Nanobody substitutions against a NUDIX hydrolase

The target is a NUDIX hydrolase from Bacillota, part of an enzyme family that typically cleaves nucleoside diphosphate derivatives. The site spans several strands, their neighboring loops and part of a helix, and the nanobody meets it mainly through its CDR3 loop.

Target sequence: MAIRKDNVKTVADTRFVRVFDLQYEEGAHYYDASRRELENIAAIKSENDFNSMLPDAVSGFLVIETPDSEPRLLLDYEYRYPTGQYMLSIPAGLVDESDKESDQPLFTAMKREIYEETGIMLKVTDDIRMVNPLVFNSPGFTDECTALIAMTAHLDDLSELNQKGAVGSEKFAGFLLATREEVLRLLRDGKDPHGHRYPMVTWCAMMYFVSDLWKA

Starting nanobody: QVQLQESGGGLVQAGGSLRLSCTTSGFTSGPKSTSWFRQAPGEEREFVGAINSDGSFTDYADSVKGRFTISRDNAKNTFYLQMNSLKTEDTAVYYCAADRVFLVQLRRPEFWDYWGQGTQVTVSS

In silico complex, binder last:
């Protein structure tokens, strides 16, 4: 059963992140980190609201096809402030209020993030498909959640790729385009080609790619 | 064992041209990505340009775009930096770098695994 709103206390409140004290029984407390305002946190939602909520973010499983090469999974290096490292990642971003004006807000957000982070403008003939409309990233700690969206972009060559659309606090350091065999090595190693750790969502994109589900 | 060796550095007058070469060995099927960096005294190593093994992507720093051209000869396991319209600001030690993976717009030195020893380019006024 959901926790009642009046049994929740705000412990920290910043512009972008909040911490809540959830009293789930008399005198029993659990701490929750969230991107959401108190009225929108997952912990207090009715079953119907929980089952219909939108995610905070979109995350892209992007496959690149060019005429003379095998397909490659697009990975990028993004600086992650909580770890203090550039990490091998996938294109991702928060759903904006302007995206929500669309009939398909998650696809709209994903296309916008792809353009901003890679320079690719997905064509009408390119594939875009919902893999999962909402997964929770770390529900023992936070209600942060993301959609998983798969795309195949057909490019003439790689000269269009860029990260000039980066905004705010975002820091990017280029791309790694990995073939199926290279992705298998990254999965076996459990680390990027330079021996550094990668996020769980990157692991998910790599597993999806080698499973051949992207070929739908 | 992977090895990279630069050659072709030297002294040249401003406005002149110079061609650097980097010969690679020890890669099973050649490097997937290759690049040039440079370092002036007291400065950090700076990206100059990169090219991938199939030529599908080239990248240049803004400061050299239009003046420098990177190319590869895969049959000779060699890649090149043609430097034209040289300026005194181009004076630096030039390093070649290579990697086993397909890198695009990865301009930071810490992401490149294999390096040459460097060759001095001095541009006099």
């Amino acid at each position: 059963m959901a926790i009642r709103k009046d049994n929740v206390k705000t412990v920290a409140d910043t512009r972008f992140v909040r911490v809540f004290d959830l009293q789930y029984e008399e005198g029993a407390h659990y701490y929750d980190a969230s991107r959401r305002e108190l009225e929108n946190i997952a912990a207090i939602k009715s079953e119907n609201d929980f089952n219909s909520m939108l995610p905070d973010a979109v995350s892209g499983f992007l496959v690149i096809e060019t005429p003379d090469s095998e397909p490659r999974l697009l990975l990028d290096y993004e600086y992650r402030y909580p770890t203090g490292q550039y990490m091998l990642s996938i294109p991702a971003g928060l759903v904006d209020e302007s995206d929500k004006e669309s009939d398909q807000p998650l696809f709209t957000a994903m296309k916008r993030e792809i353009y901003e982070e890679t320079g690719i403008m997905l064509k009408v003939t390119d594939d875009i498909r919902m893999v999962n409309p909402l997964v929770f990233n770390s529900p023992g700690f936070t209600d942060e959640c993301t959609a998983l969206i798969a795309m195949t972009a057909h490019l003439d060559d790689l000269s269009e790729l860029n990260q000039k659309g980066a905004v705010g606090s975002e820091k990017f350091a280029g791309f790694l385009l990995a073939t199926r065999e290279e992705v298998l090595r990254l999965l076996r190693d459990g680390k990027d080609p330079h021996g550094h750790r990668y996020p769980m969502v990157t692991w998910c994109a790599m597993m999806y790619f080698v499973s051949d589900l992207w070929k739908a | 064992q992977v090895q990279l060796q630069e050659s072709g550095g030297g002294l040249v007058q401003a406005g002149g041209s110079l061609r650097l070469s980097c010969t690679t060995s020890g890669f099973t099927s050649g490097p997937k990505s290759t690049s040039w960096f440079r370092q002036a005294p007291g400065e950090e190593r700076e990206f100059v340009g990169a090219i991938n093994s199939d030529g599908s992507f080239t990248d240049y720093a803004d400061s050299v775009k239009g003046r420098f051209t990177i190319s590869r000869d895969n049959a000779k396991n060699t890649f090149y930096l043609q430097m034209n319209s040289l300026k005194t600001e181009d004076t630096a030690v030039y390093y070649c770098a290579a990697d086993r993976v397909f890198l695009v717009q990865l301009r930071r030195p810490e992401f490149w695994d294999y390096w040459g020893q460097g060759t001095q380019v001095t541009v006099s006024s």

Residues are numbered sequentially along each chain, without an antibody numbering scheme. All structures and outcomes here are computed, and none is confirmed by experiment. Each design makes one substitution in the running best, which begins as the starting nanobody.

1. What does Phe102→Gly do in CDR3? Prediction: Binding is greatly impaired. Phe102 rests against target Arg72, Leu158 and Leu177 and makes a backbone hydrogen bond with Leu177. With glycine, the nanobody cannot be placed reliably, probably because the loop loses packing and gains flexibility.

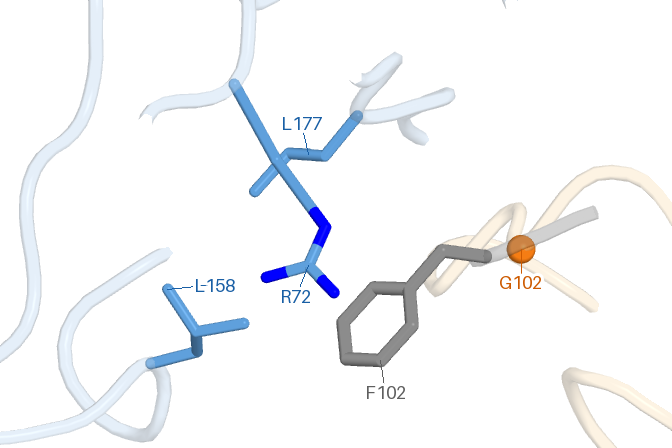
Phe102→Gly laid onto the earlier design's pose, with the old side chain gray, the new residue orange, and target Arg72, Leu158 and Leu177 blue. In every panel, a dashed line is a polar contact in that particular model; the discussion ignores those that don't recur across predictions.

2. How does Trp112→Tyr, later in CDR3, fare? Prediction: It impairs binding severely. Trp112 only grazes target His194, yet tyrosine leaves the binding arrangement uncertain. That slight contact does not explain the loss; the tryptophan may support the loop's shape.

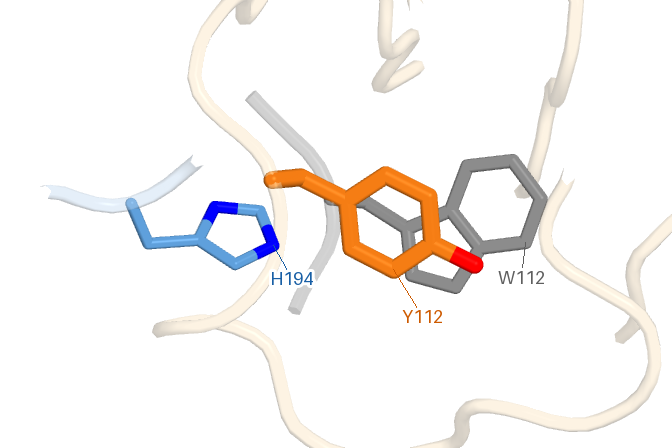
Trp112→Tyr beside target His194.

3. What about Ser56→Gly in CDR2? Prediction: Binding is essentially unchanged. Serine brushes target Asp157, Leu158 and Ser159, while glycine makes no consistent contact. The hydroxyl seems to contribute little, and the running best keeps Ser56.

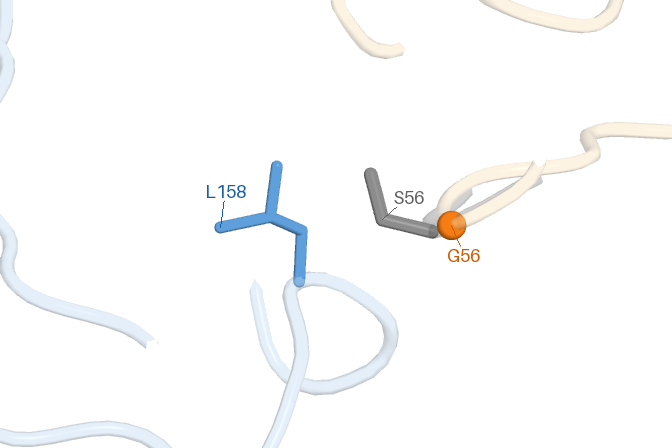
Ser56→Gly near target Leu158.

4. What follows from Gln105→Gly in CDR3? Prediction: Binding improves, and Gly105 joins the running best. Glutamine hydrogen-bonds to the backbone of target Leu161 and lies against Asn162, whereas glycine just skims target Ala173 and Gly174. The binder's neighboring Leu106 gains contact with target Gly174 and Phe175, suggesting that glycine lets the loop settle against this strand.

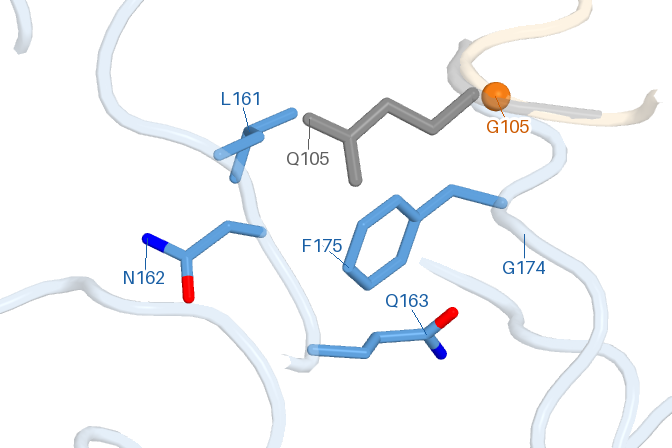
Gln105→Gly with target Leu161, Asn162, Gly174 and Phe175.

5. Does Phe57→His in CDR2 matter? Prediction: Binding stays about the same, so Phe57 remains. Either ring touches target Leu158 only lightly in this comparison, which may be why the added polarity matters little.

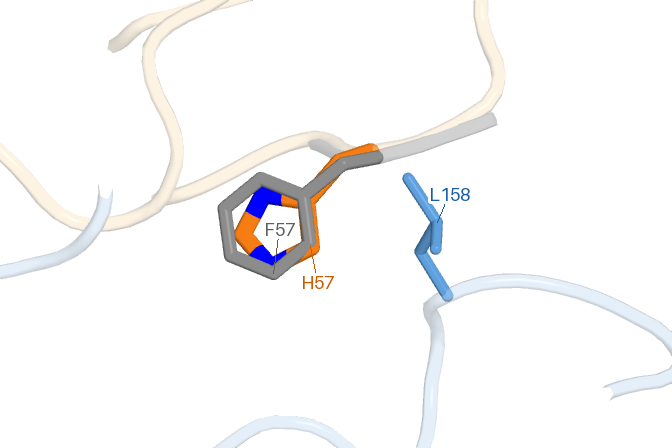
Phe57→His beside target Leu158.

6. What happens with Phe111→Arg in CDR3? Prediction: Binding is sharply impaired. Phe111 nestles among target Tyr77, Tyr86, Ala173 and His194, and its backbone hydrogen-bonds to His194. The arginine design has no dependable placement, plausibly because a charged group suits this largely aromatic patch poorly.

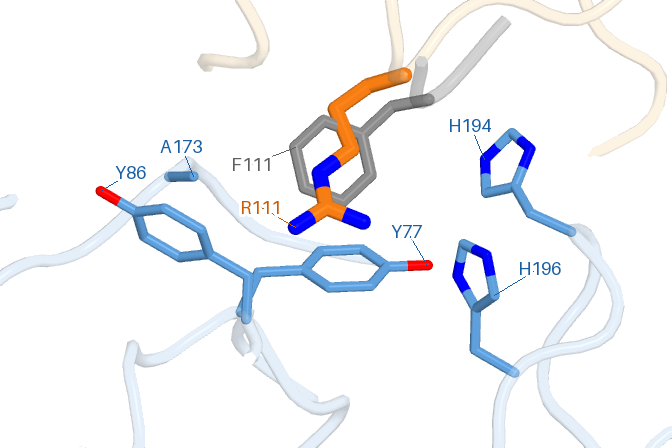
Phe111→Arg among target Tyr77, Tyr86, Ala173 and His194.

7. How does CDR3 respond to Val104→Trp? Prediction: The substitution greatly impairs binding. Both residues contact target Leu161 and Phe175 and form a backbone hydrogen bond with Phe175, so the contacts alone give no explanation. The bulky indole may be hard to fit without strain.

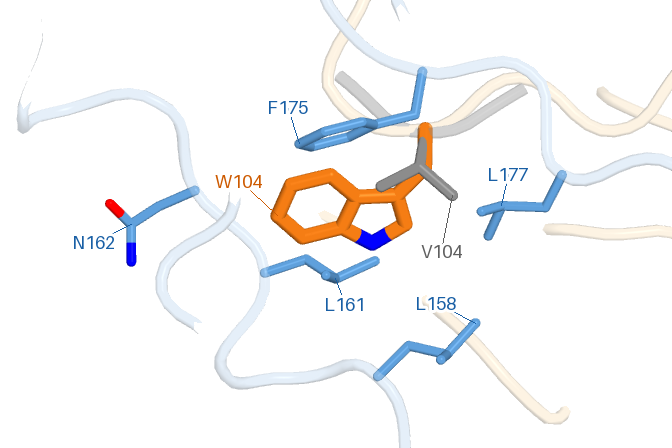
Val104→Trp with target Leu158, Leu161, Phe175 and Leu177.

8. What is the effect of Leu106→Val in CDR3? Prediction: It improves binding, and Val106 is carried forward. Leucine touches target Tyr77, Gly174 and Phe175, while valine keeps only Gly174. The gain is not evident from these contacts, but a compact, beta-branched side chain may fit the loop better.

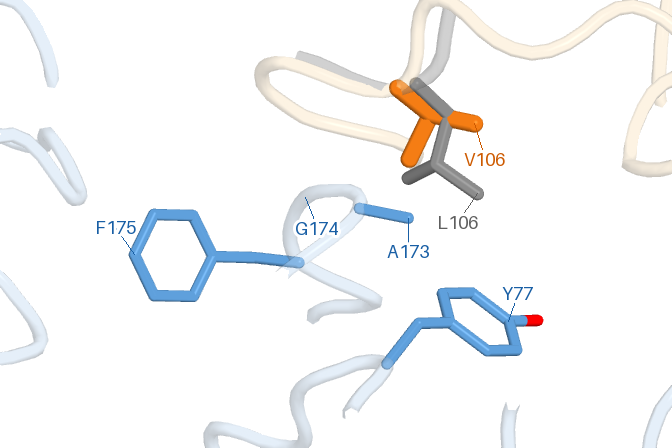
Leu106→Val near target Tyr77, Gly174 and Phe175.

9. Where does Phe102→Leu lead? Prediction: Binding improves, and the running best takes Leu102. Leucine preserves the packing against target Arg72, Leu158 and Leu177, along with the backbone bond. Nearby, binder Val101 trades target Pro193 for Glu182, and binder Lys32 comes close to the similarly charged target Arg72. Given the glycine result, this position seems to need hydrophobic bulk but no aromatic ring.

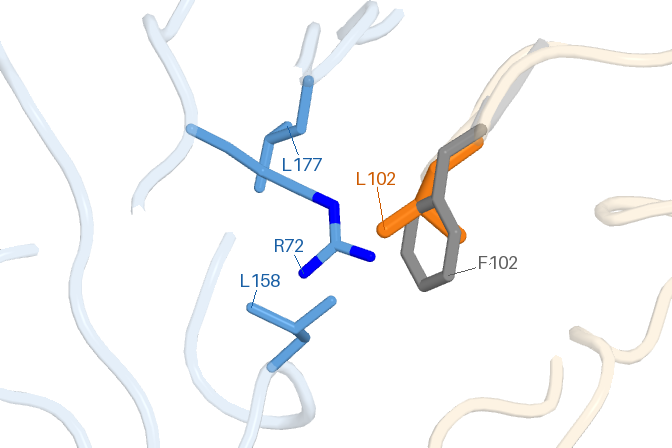
Phe102→Leu with target Arg72, Leu158 and Leu177.

10. What does Val106→Trp bring? Prediction: Binding is heavily impaired. Tryptophan reaches target Tyr77 and Ala173 as well as Gly174, while binder Val101 and Val104 pick up target Pro193 and Leu177, respectively. Despite the wider contact, valine, leucine and tryptophan together suggest that extra bulk is costly here.

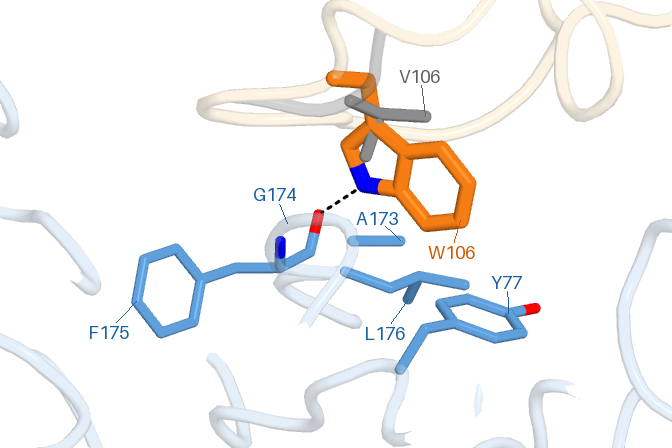
Val106→Trp beside target Tyr77, Ala173 and Gly174.

11. How does Val104→Asp turn out? Prediction: It strongly impairs binding. Valine sits against target Leu161 and Phe175, but aspartate yields no trustworthy bound structure. Burying a carboxylate among these nonpolar groups would probably strip away its water without compensation.

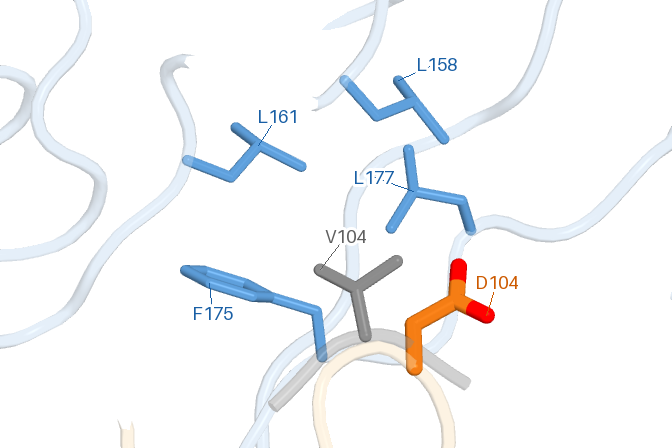
Val104→Asp with target Leu158, Leu161, Phe175 and Leu177.

12. Does Phe111→Met shift the balance? Prediction: Binding holds about level, and Phe111 stays. Methionine retains target Tyr77, Tyr86 and the hydrogen bond to His194, while its packing moves from His194 to Ala173. Binder Val101 also regains target Pro193. Unlike arginine, this flexible nonpolar chain appears able to stand in for the ring.

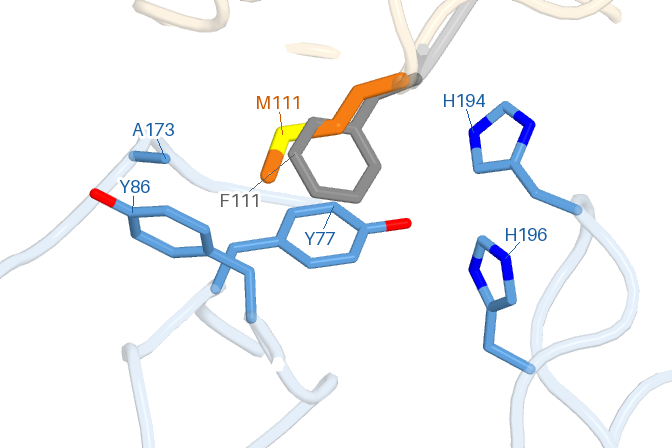
Phe111→Met among target Tyr77, Tyr86, Ala173 and His194.

13. What comes of Leu103→Gly in CDR3? Prediction: Binding is severely impaired. Leucine lies against target Leu176, whereas glycine scarcely reaches Leu176 or Leu177. Although binder Val101 gains target Pro193, the lost hydrophobic cover and a looser backbone probably outweigh it.

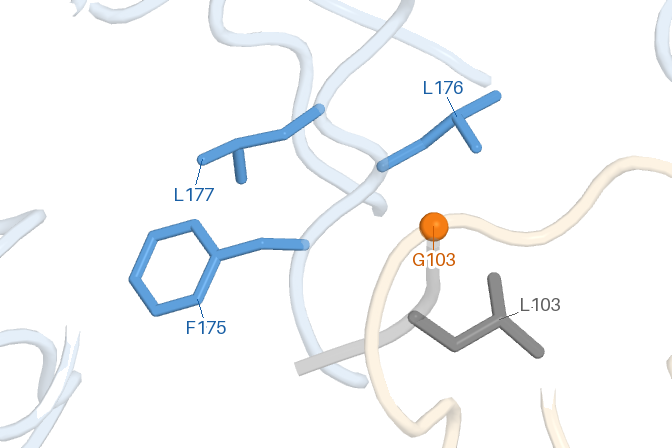
Leu103→Gly along target Phe175, Leu176 and Leu177.

14. How does Val101→Tyr in CDR3 compare? Prediction: It improves binding, and Tyr101 enters the running best. Tyrosine keeps valine's contacts with target Leu176 and Glu182 and adds Leu186 and Pro193. Its longer, flat side chain seems to fill available space between strand, helix and loop.

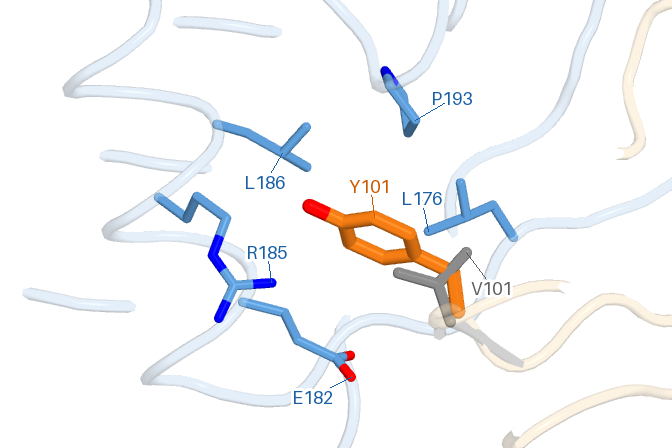
Val101→Tyr with target Leu176, Glu182, Leu186 and Pro193.

15. What about Val104→His? Prediction: Binding is impaired, though less than with tryptophan or aspartate. Histidine keeps valine's contacts, presses on target Leu158 and hydrogen-bonds to the backbones of Leu158 and Leu161. However, binder Phe57 and Leu102 both lose their packing against target Leu158, and Leu102 also loses it against Leu177. The new bonds apparently do not repay that disruption.

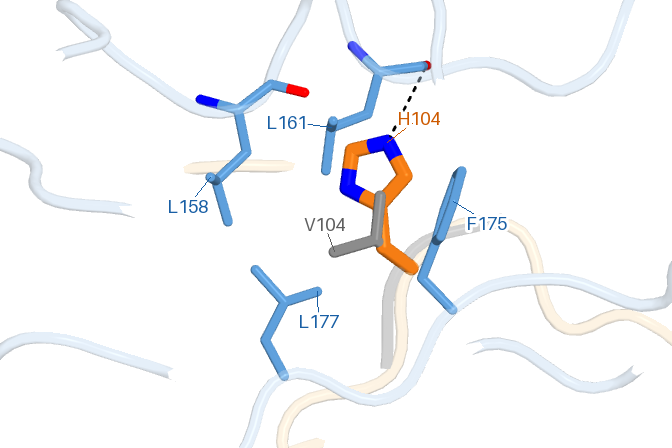
Val104→His with target Leu158, Leu161, Phe175 and Leu177.

16. What does Ser56→Glu do? Prediction: Binding hardly changes, and Ser56 is retained. Glutamate rests against target Asp157 and Leu158, which serine only brushes. Any packing benefit may be offset by the neighboring negative charge, or the position may simply matter little, as glycine also suggests.

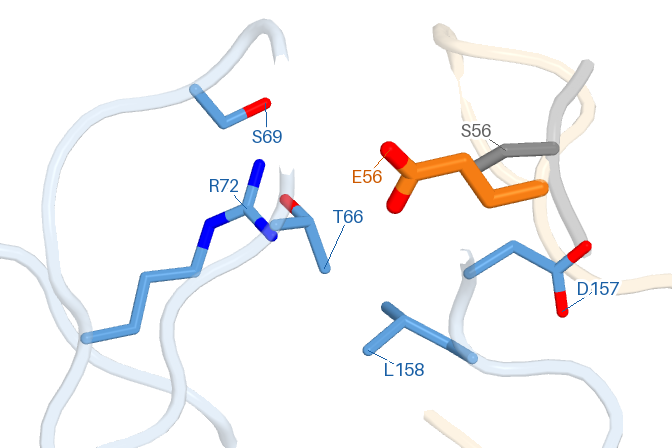
Ser56→Glu near target Arg72, Asp157 and Leu158.

17. How does Val104→Ile fare? Prediction: Binding is about the same, so Val104 remains. Isoleucine preserves the contacts with target Leu161 and Phe175, including the backbone bond, and also reaches Leu158. It is probably tolerated because it shares valine's nonpolar, beta-branched shape.

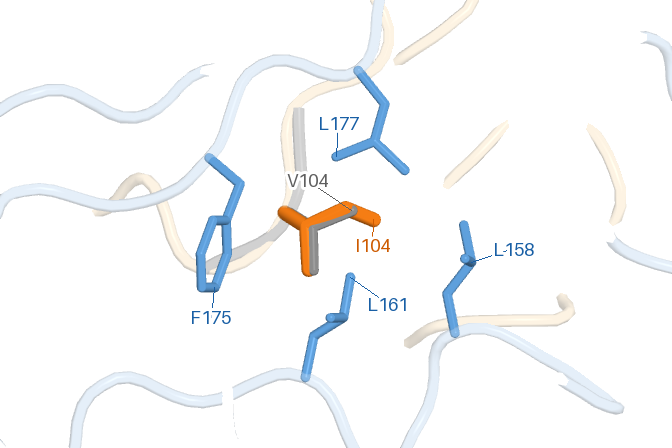
Val104→Ile with target Leu158, Leu161, Phe175 and Leu177.

The best design overall carries Val101→Tyr + Phe102→Leu + Gln105→Gly + Leu106→Val. This combination is predicted to improve binding greatly over the start, and its interface is modelled with confidence.

Final nanobody: QVQLQESGGGLVQAGGSLRLSCTTSGFTSGPKSTSWFRQAPGEEREFVGAINSDGSFTDYADSVKGRFTISRDNAKNTFYLQMNSLKTEDTAVYYCAADRYLLVGVRRPEFWDYWGQGTQVTVSS

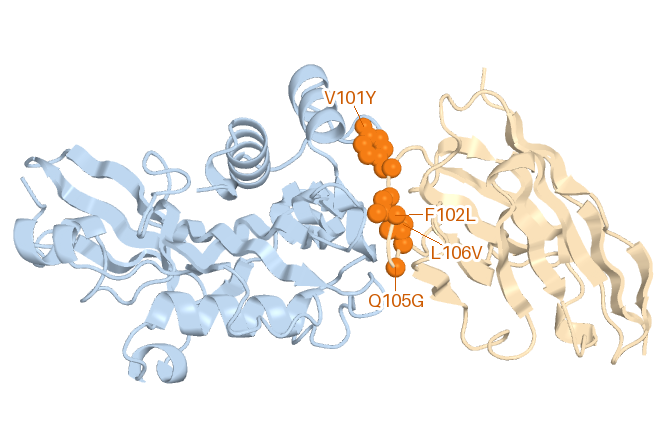
The final complex, with the target pale blue, the binder pale orange and the side chains that differ from the start as orange spheres.

The predictions favor a CDR3 that runs along the target strand from Gly174 to Leu177, with backbone hydrogen bonds from binder positions 102 and 104. On the binder, they favor tyrosine at 101 to reach the target helix, leucines at 102 and 103 for hydrophobic packing, valine or isoleucine at 104, glycine at 105 and a compact valine at 106. Phenylalanine or methionine at 111 suits the patch around target Tyr77 and Tyr86, and binder Trp112 is worth keeping despite its slight contact. Binder positions 56 and 57 tolerate the substitutions tried. The final model also retains a salt bridge from binder Lys32 to target Glu182 and a hydrogen bond from binder Asp113 to target His194, though no design tests them.

The predictions disfavor glycine at binder positions 102 or 103, tryptophan at 104 or 106, aspartate or histidine at 104, arginine at 111 and tyrosine at 112. Across this site, they appear to reward well-sized, mostly nonpolar side chains more than extra contacts alone.